Researcher: How does a small protein grip a site where greasy helical surface lies among lysines, arginines and polar loops? The target is a MarR family winged helix-turn-helix transcriptional regulator from Apibacter.

Target sequence: MKNRITIDYILRSTWLSIQKMYNEEAIHFGATMSGAFTLLSIDPKKGTPSSSLGPKMGIAATSLSRTLNDLEQRKLIKRTTSKEDKRSIIISLTHEGLRMRDISKQYVKEFHHTIEKEIPMDKLTIFYDVMDEINRIITKKRMKKNEKTH

Starting minibinder: SLFSFDSSADYDADDVVLLAVFAVELFGDGSVDVSSFTDLFLSAYLAAGDSLEEEEDQRLARRLLRAGRDGDAAEALNVMQRLLRRAAERR

A model of the two together, with the target as the first chain:
Amino acid sequence: MKNRITIDYILRSTWLSIQKMYNEEAIHFGATMSGAFTLLSIDPKKGTPSSSLGPKMGIAATSLSRTLNDLEQRKLIKRTTSKEDKRSIIISLTHEGLRMRDISKQYVKEFHHTIEKEIPMDKLTIFYDVMDEINRIITKKRMKKNEKTH
Amino acid sequence: SLFSFDSSADYDADDVVLLAVFAVELFGDGSVDVSSFTDLFLSAYLAAGDSLEEEEDQRLARRLLRAGRDGDAAEALNVMQRLLRRAAERR
Repeated sequence: MKNRITIDYILRSTWLSIQKMYNEEAIHFGATMSGAFTLLSIDPKKGTPSSSLGPKMGIAATSLSRTLNDLEQRKLIKRTTSKEDKRSIIISLTHEGLRMRDISKQYVKEFHHTIEKEIPMDKLTIFYDVMDEINRIITKKRMKKNEKTH
Repeated sequence: SLFSFDSSADYDADDVVLLAVFAVELFGDGSVDVSSFTDLFLSAYLAAGDSLEEEEDQRLARRLLRAGRDGDAAEALNVMQRLLRRAAERR
């Protein structure tokens, strides 16, 4: 009973710190998490039909509409009519939308590399192994609960 | 084929990692349908040039699709992590 701080507290507080860091960087570029996910989900060469984007991303049409309006207002996407089907609206990345997509990827990648440079790999390997063990314990408890309700 | 996915989206390996990062938050607040997201993840995984030729990778992909059908976000995240680790080890 020496450790008064639970694993749940440590994981949640560390995740909140990561989120805060990402959100502070996103403010500089005008992106949100849902905006960034949307930019990543649009085909960078051909664009993506508006009607298929929501189902592809698994989000509700009203939520997507709000995100697309914000991205268009920020000039990160544009809407065009399909030449093949004039009733179809194609969502395409602008040059700035492509740049923002690439900056977001680079920031996450650089943070990960910073962690790997600052913390010895043997410690990180132990951390990853411990996380795997914790996930196994959680899965086992969920399976035991299901067996009892039979 | 169970693993025939449209790869025209031009995803690279960094994109696949970023999708998994988004899943952690998006599943947590209920913003995305787990089944739709796991389909997108596998499509991106294959488009990035990773393989499901090994039996273990095929088993993990089937687990992921099952987690998606069951709406089991925690299992889906666990399986995506394992697929990404295996892909990284091959590089």

Modeller: It has to cover nonpolar surface while accommodating the charged and polar groups nearby. Every structure and outcome here is predicted, and none comes from measurement. Each design is compared with the parent, the best one so far.

Researcher: What about D14→Y with D15→N? In the binder's first helix, D14 forms a salt bridge with target K109, while D15 pairs with target R101 and K105 and touches target L40.

Modeller: The design ranks far worse, with no reliable pose, and is dropped. Removing negative charge opposite a basic patch is a plausible cause, though the swaps cannot be judged separately.

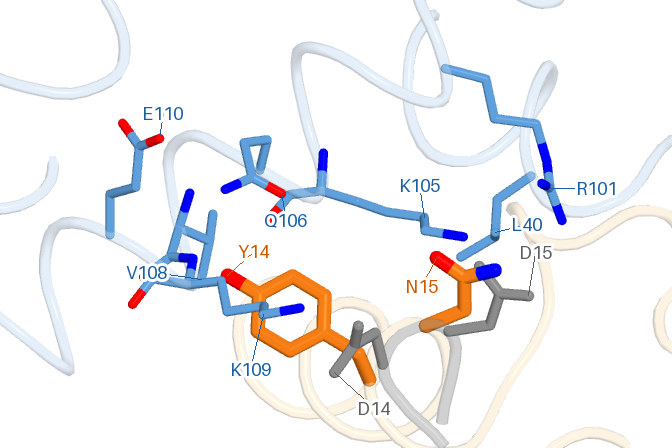
D14→Y and D15→N are overlaid on the parent's pose near target R101, K105 and K109, with old side chains gray, new ones orange and target residues blue. Dashes in these pictures mark polar contacts in a single prediction; the text follows the consensus of the predictions, so the two can differ.

Researcher: And D10→S, in the binder loop resting on target P44?

Modeller: It is predicted to be harmless but no help, so the parent stays. Serine only grazes target P44 and R101, and binder Y11 leaves target L40. The aspartate seems to contribute little here.

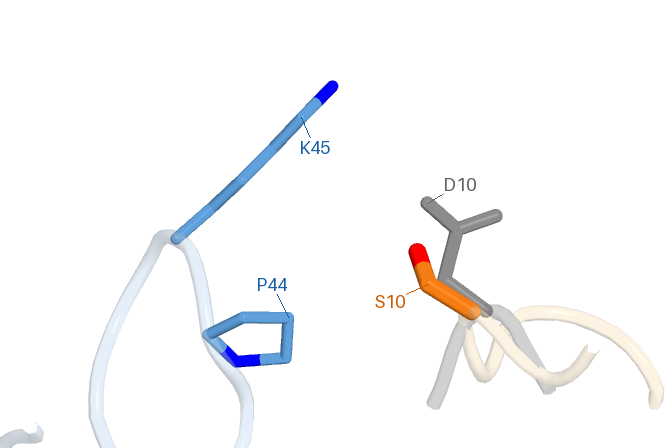
D10→S is shown beside target P44 and K45.

Researcher: Binder L26, in the first helix, lies against target F37. How does L26→Y fare?

Modeller: The calculation disfavors it. Tyrosine also reaches target S34 and I59, but binder D15 loses its packing against target K105, and binder F22 against target L40. The ring may disturb how the helix sits.

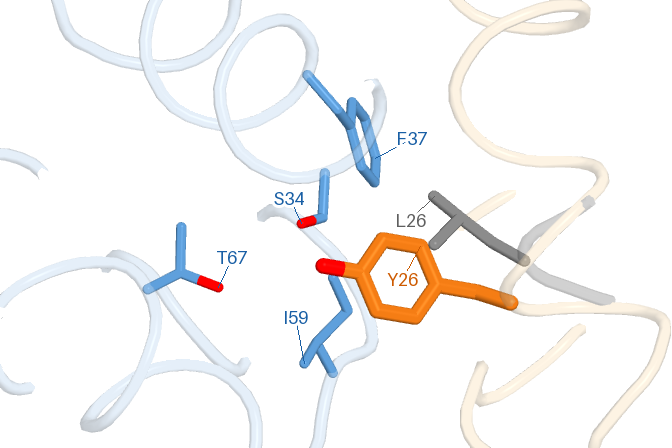
L26→Y appears with target S34, F37 and I59.

Researcher: What does S31→T do? That binder loop serine just brushes target G58 and I59.

Modeller: The ranking is essentially unchanged, and serine stays. Threonine, with its extra methyl, meets target I59, and binder V21 picks up target Y22, without evident benefit.

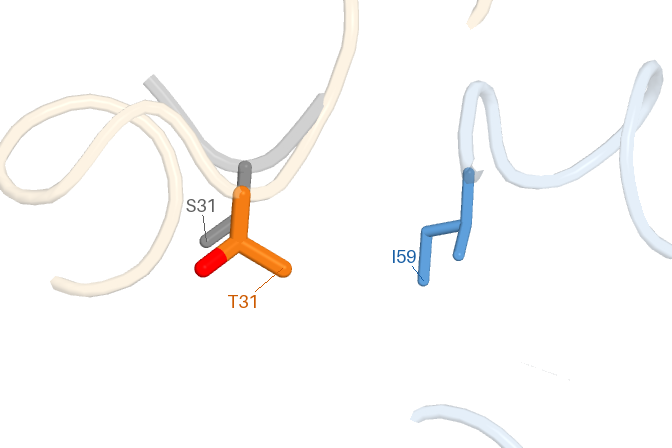
S31→T is drawn next to target I59.

Researcher: Take E25→F, in the first helix. The glutamate hydrogen-bonds to target Q19 and touches target M33.

Modeller: That is predicted to stabilize the complex, and it becomes the parent. The ring nestles against target W15, Q19, Y22 and M33. This largely aromatic and nonpolar patch probably suits it better than a carboxylate, which is costly to strip of water. The gain comes despite losing the hydrogen bond and the packing of binder Y11 on target L40 and binder D15 on target K105.

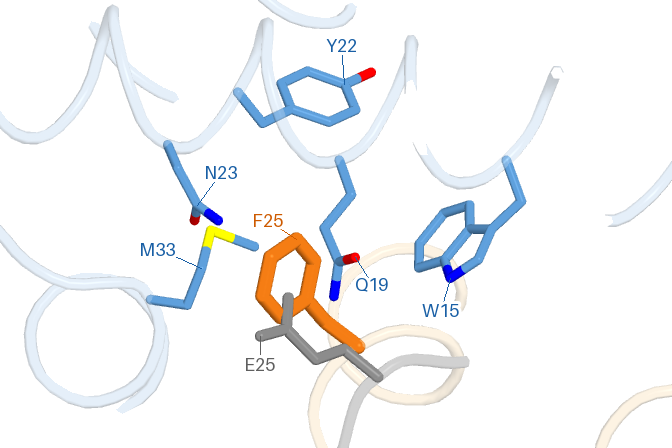
E25→F is shown among target W15, Q19, Y22 and M33.

Researcher: How about L26→W, replacing the leucine against target F37?

Modeller: By the model, it is less likely to bind. Tryptophan spans target M33, S34 and F37, and binder D15 and L18 gain packing on target K105 and S104, respectively. However, binder L40 loses target F37. As with tyrosine, bulk may unsettle neighboring contacts.

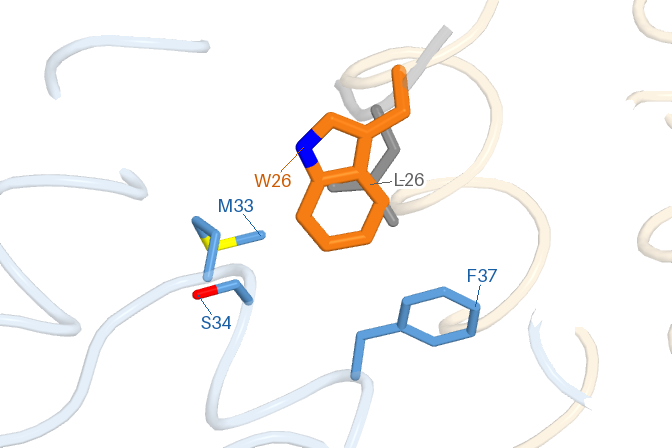
L26→W appears beside target M33, S34 and F37.

Researcher: Suppose the binder takes F37→L and D72→L. Its F37, in the second helix, touches the target's own F37, and its loop residue D72 pairs with target R142.

Modeller: The design is strongly disfavored. The pose shifts: binder L37 still meets target F37, L72 has no lasting partner, and binder Y11 gains a hydrogen bond to target K56. The lost ring, the lost salt bridge or both could be responsible.

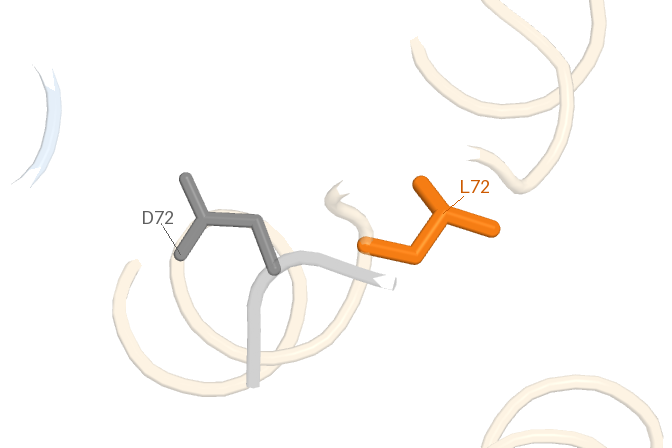
D72→L is shown with the old binder overlaid on the new pose and no target residue near enough to draw.

Researcher: What happens with D15→Y alone? The aspartate touches target L40 and pairs with target R101 and K105.

Modeller: It is predicted to destabilize the complex greatly. Tyrosine only skims target L40 and S41, and the binder moves. Despite new contacts elsewhere, the bridge from binder D12 to target K105 goes too, as does binder L19's contact with target L40. This suggests that a compact acid here helps position the whole helix.

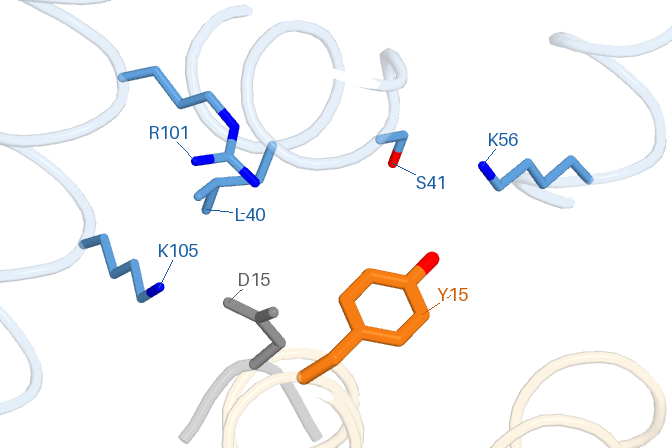
D15→Y is drawn with target L40, S41, R101 and K105.

Researcher: And L19→V? This first-helix leucine contacts target F37 and L40.

Modeller: It ranks much worse, and the model cannot place the binder with confidence. Valine is still hydrophobic, but it is shorter and branches next to the backbone, so it may fall short of the target or suit the helix poorly.

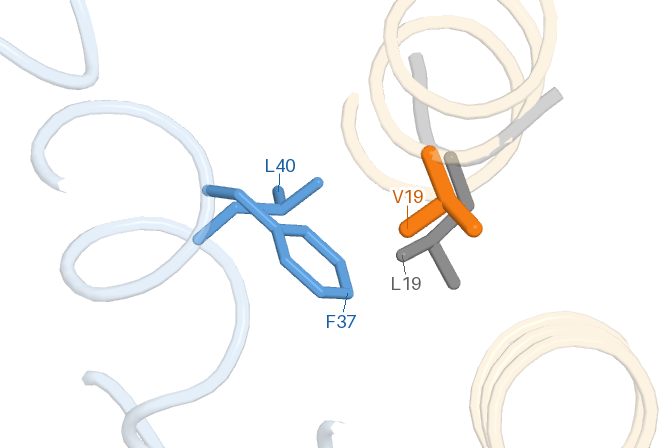
L19→V is shown near target F37 and L40.

Researcher: Consider L18→K with L19→F. Binder L18 lies against target L40, K105 and V108, and L19 against target F37 and L40.

Modeller: The pair is predicted to be very harmful, leaving no trustworthy pose. Lysine would bring positive charge near target K105, and phenylalanine might crowd its site, but neither effect is isolated.

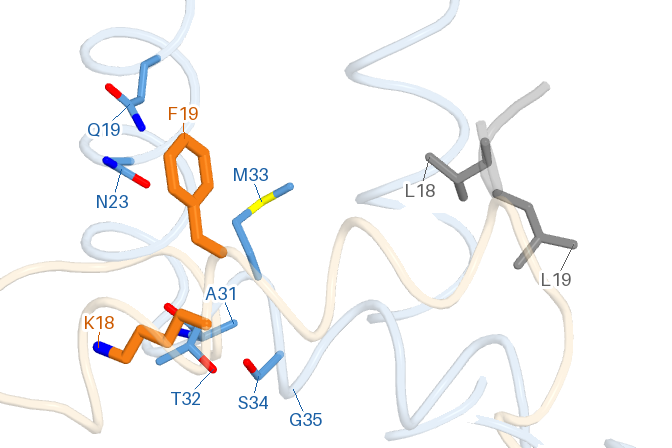
L18→K and L19→F are overlaid on the parent's pose, with target Q19, N23, M33 and S34 among the residues drawn.

Researcher: What of L26→I, an isomer of the leucine touching target F37?

Modeller: This ranks worse, so leucine remains. Isoleucine still touches target F37, and the contacts do not explain the drop. Since both aromatic swaps also lose, leucine's particular shape may matter.

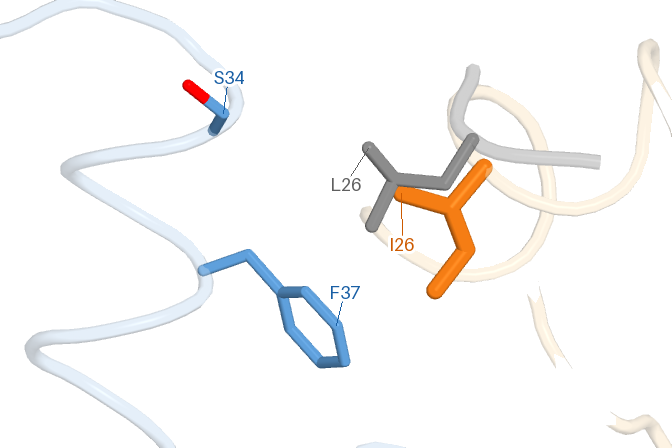
L26→I appears with target S34 and F37.

Researcher: How do L19→G and F22→N fare together? Binder L19 touches target F37 and L40, and F22, a turn along the helix, covers those plus M33 and A36.

Modeller: The design is far less likely to bind, by the model, and has no dependable pose. It probably loses too much hydrophobic surface, and glycine may loosen the helix. Each swap's share is unknown.

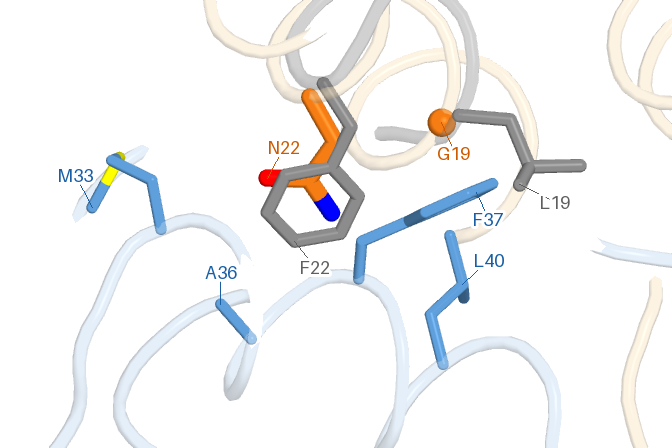
L19→G and F22→N are shown facing target M33, A36, F37 and L40.

Researcher: What about the binder swaps L40→F and R66→E? Its L40, in the second helix, contacts target F37 and K56, while R66, in the third, has no steady target partner.

Modeller: The calculation favors this design, making it the parent. Binder F40 lies against target S41 and K56, and E66 has no steady partner either. Binder Y11 now hydrogen-bonds to target K56 and the backbone of target S41, and binder D15 regains its packing on target K105. The ring may help seat the loop, but the charge reversal could also contribute, so the credit belongs to the pair.

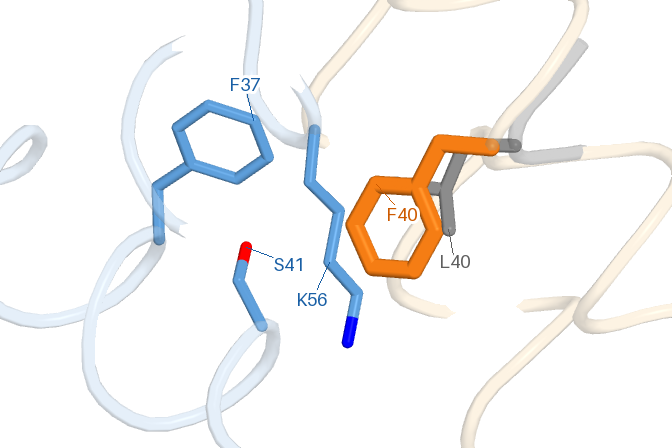
L40→F is drawn with target F37, S41 and K56.

Researcher: What does D10→S do in this parent? Binder D10 now touches target P44 and K45 and forms a salt bridge with K45.

Modeller: Here it is predicted to be helpful and is carried forward. Serine gives up the bridge but keeps both neighbors, and it hydrogen-bonds to target D43 through side chain and backbone. Binder Y11 settles against target S41, D43 and P44, though binder L19 loses target F37. A hydroxyl presumably suits the acidic D43 better than another carboxylate does. The same swap was neutral earlier, so its value seems to depend on how the loop sits.

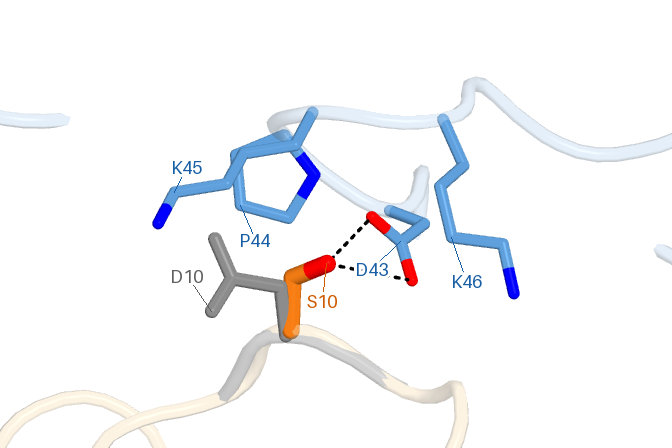
D10→S is shown beside target D43, P44, K45 and K46.

Researcher: Take Y11→E with L26→V. Binder Y11 has those loop contacts and its hydrogen bonds to target S41 and K56, and L26 touches target F37.

Modeller: The design ranks far worse and is discarded. In a shifted pose, binder E11 pairs with target K105 but sits near the like-charged target D102, while V26 still meets target F37. Binder S8 and S10 lose hydrogen bonds to target K46 and D43, respectively, though new packing appears elsewhere. Losing tyrosine may unseat the loop, but valine could share the blame, as other swaps at 26 also rank worse.

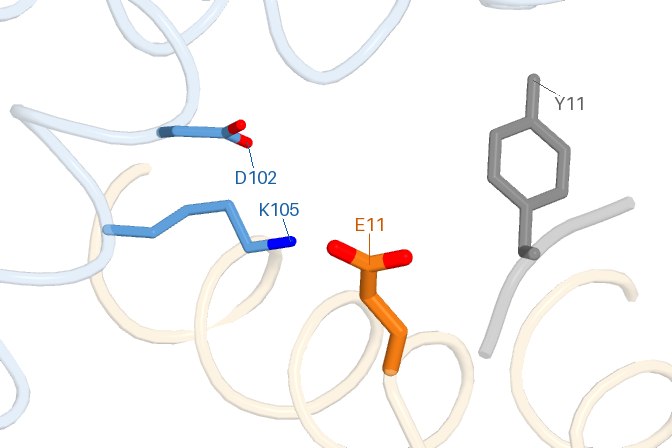
Y11→E appears near target D102 and K105, with the old binder overlaid on the new pose.

Researcher: And F22→R, replacing the binder ring against target M33, A36, F37 and L40?

Modeller: It is predicted to destabilize the complex, so phenylalanine stays. Arginine keeps those neighbors and hydrogen-bonds to target S104. Binder L19 and A23 gain contacts, while binder L18 loses target S104. Placing a charge on this nonpolar patch probably costs more than the hydrogen bond returns.

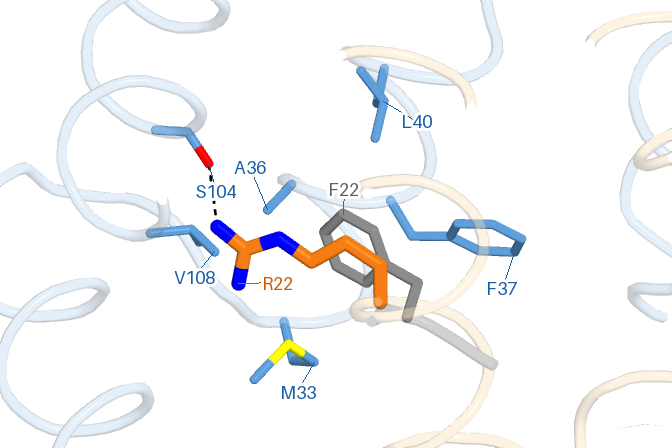
F22→R is shown among target M33, A36, F37, L40 and S104.

Researcher: Which design comes out best overall?

Modeller: The one carrying D10→S, E25→F, L40→F and R66→E. It ranks far better than the start, and its interface is predicted with confidence.

Final sequence: SLFSFDSSASYDADDVVLLAVFAVFLFGDGSVDVSSFTDFFLSAYLAAGDSLEEEEDQRLARRLLEAGRDGDAAEALNVMQRLLRRAAERR

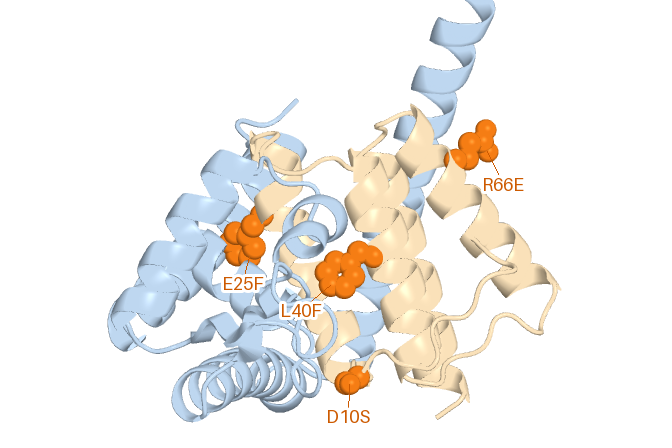
The final complex has the target in pale blue, the binder in pale orange and the changed side chains as orange spheres.

Researcher: So what does this target want from a binder?

Modeller: The predictions favor a helix with hydrophobic and acidic contacts in register. Binder L18, L19, F22 and L26 cover the surface formed by target M33, A36, F37, L40 and V108, and F25 meets target W15 and Y22. Binder D12, D14 and D15 face target R101, K105 and K109, with the most direct evidence for D15. At the target loop around D43, the calculation favors serine at binder position 10, alongside Y11 and F40. Binder F37 and the salt bridges from binder D72 and R85 to target R142 and D132 persist, although none is tested alone.

The predictions argue against tyrosine at binder position 15, valine at 19, positive charge at 22, and aromatic or beta-branched residues at 26. Extra contacts alone are a poor guide, since several disfavored designs gain them.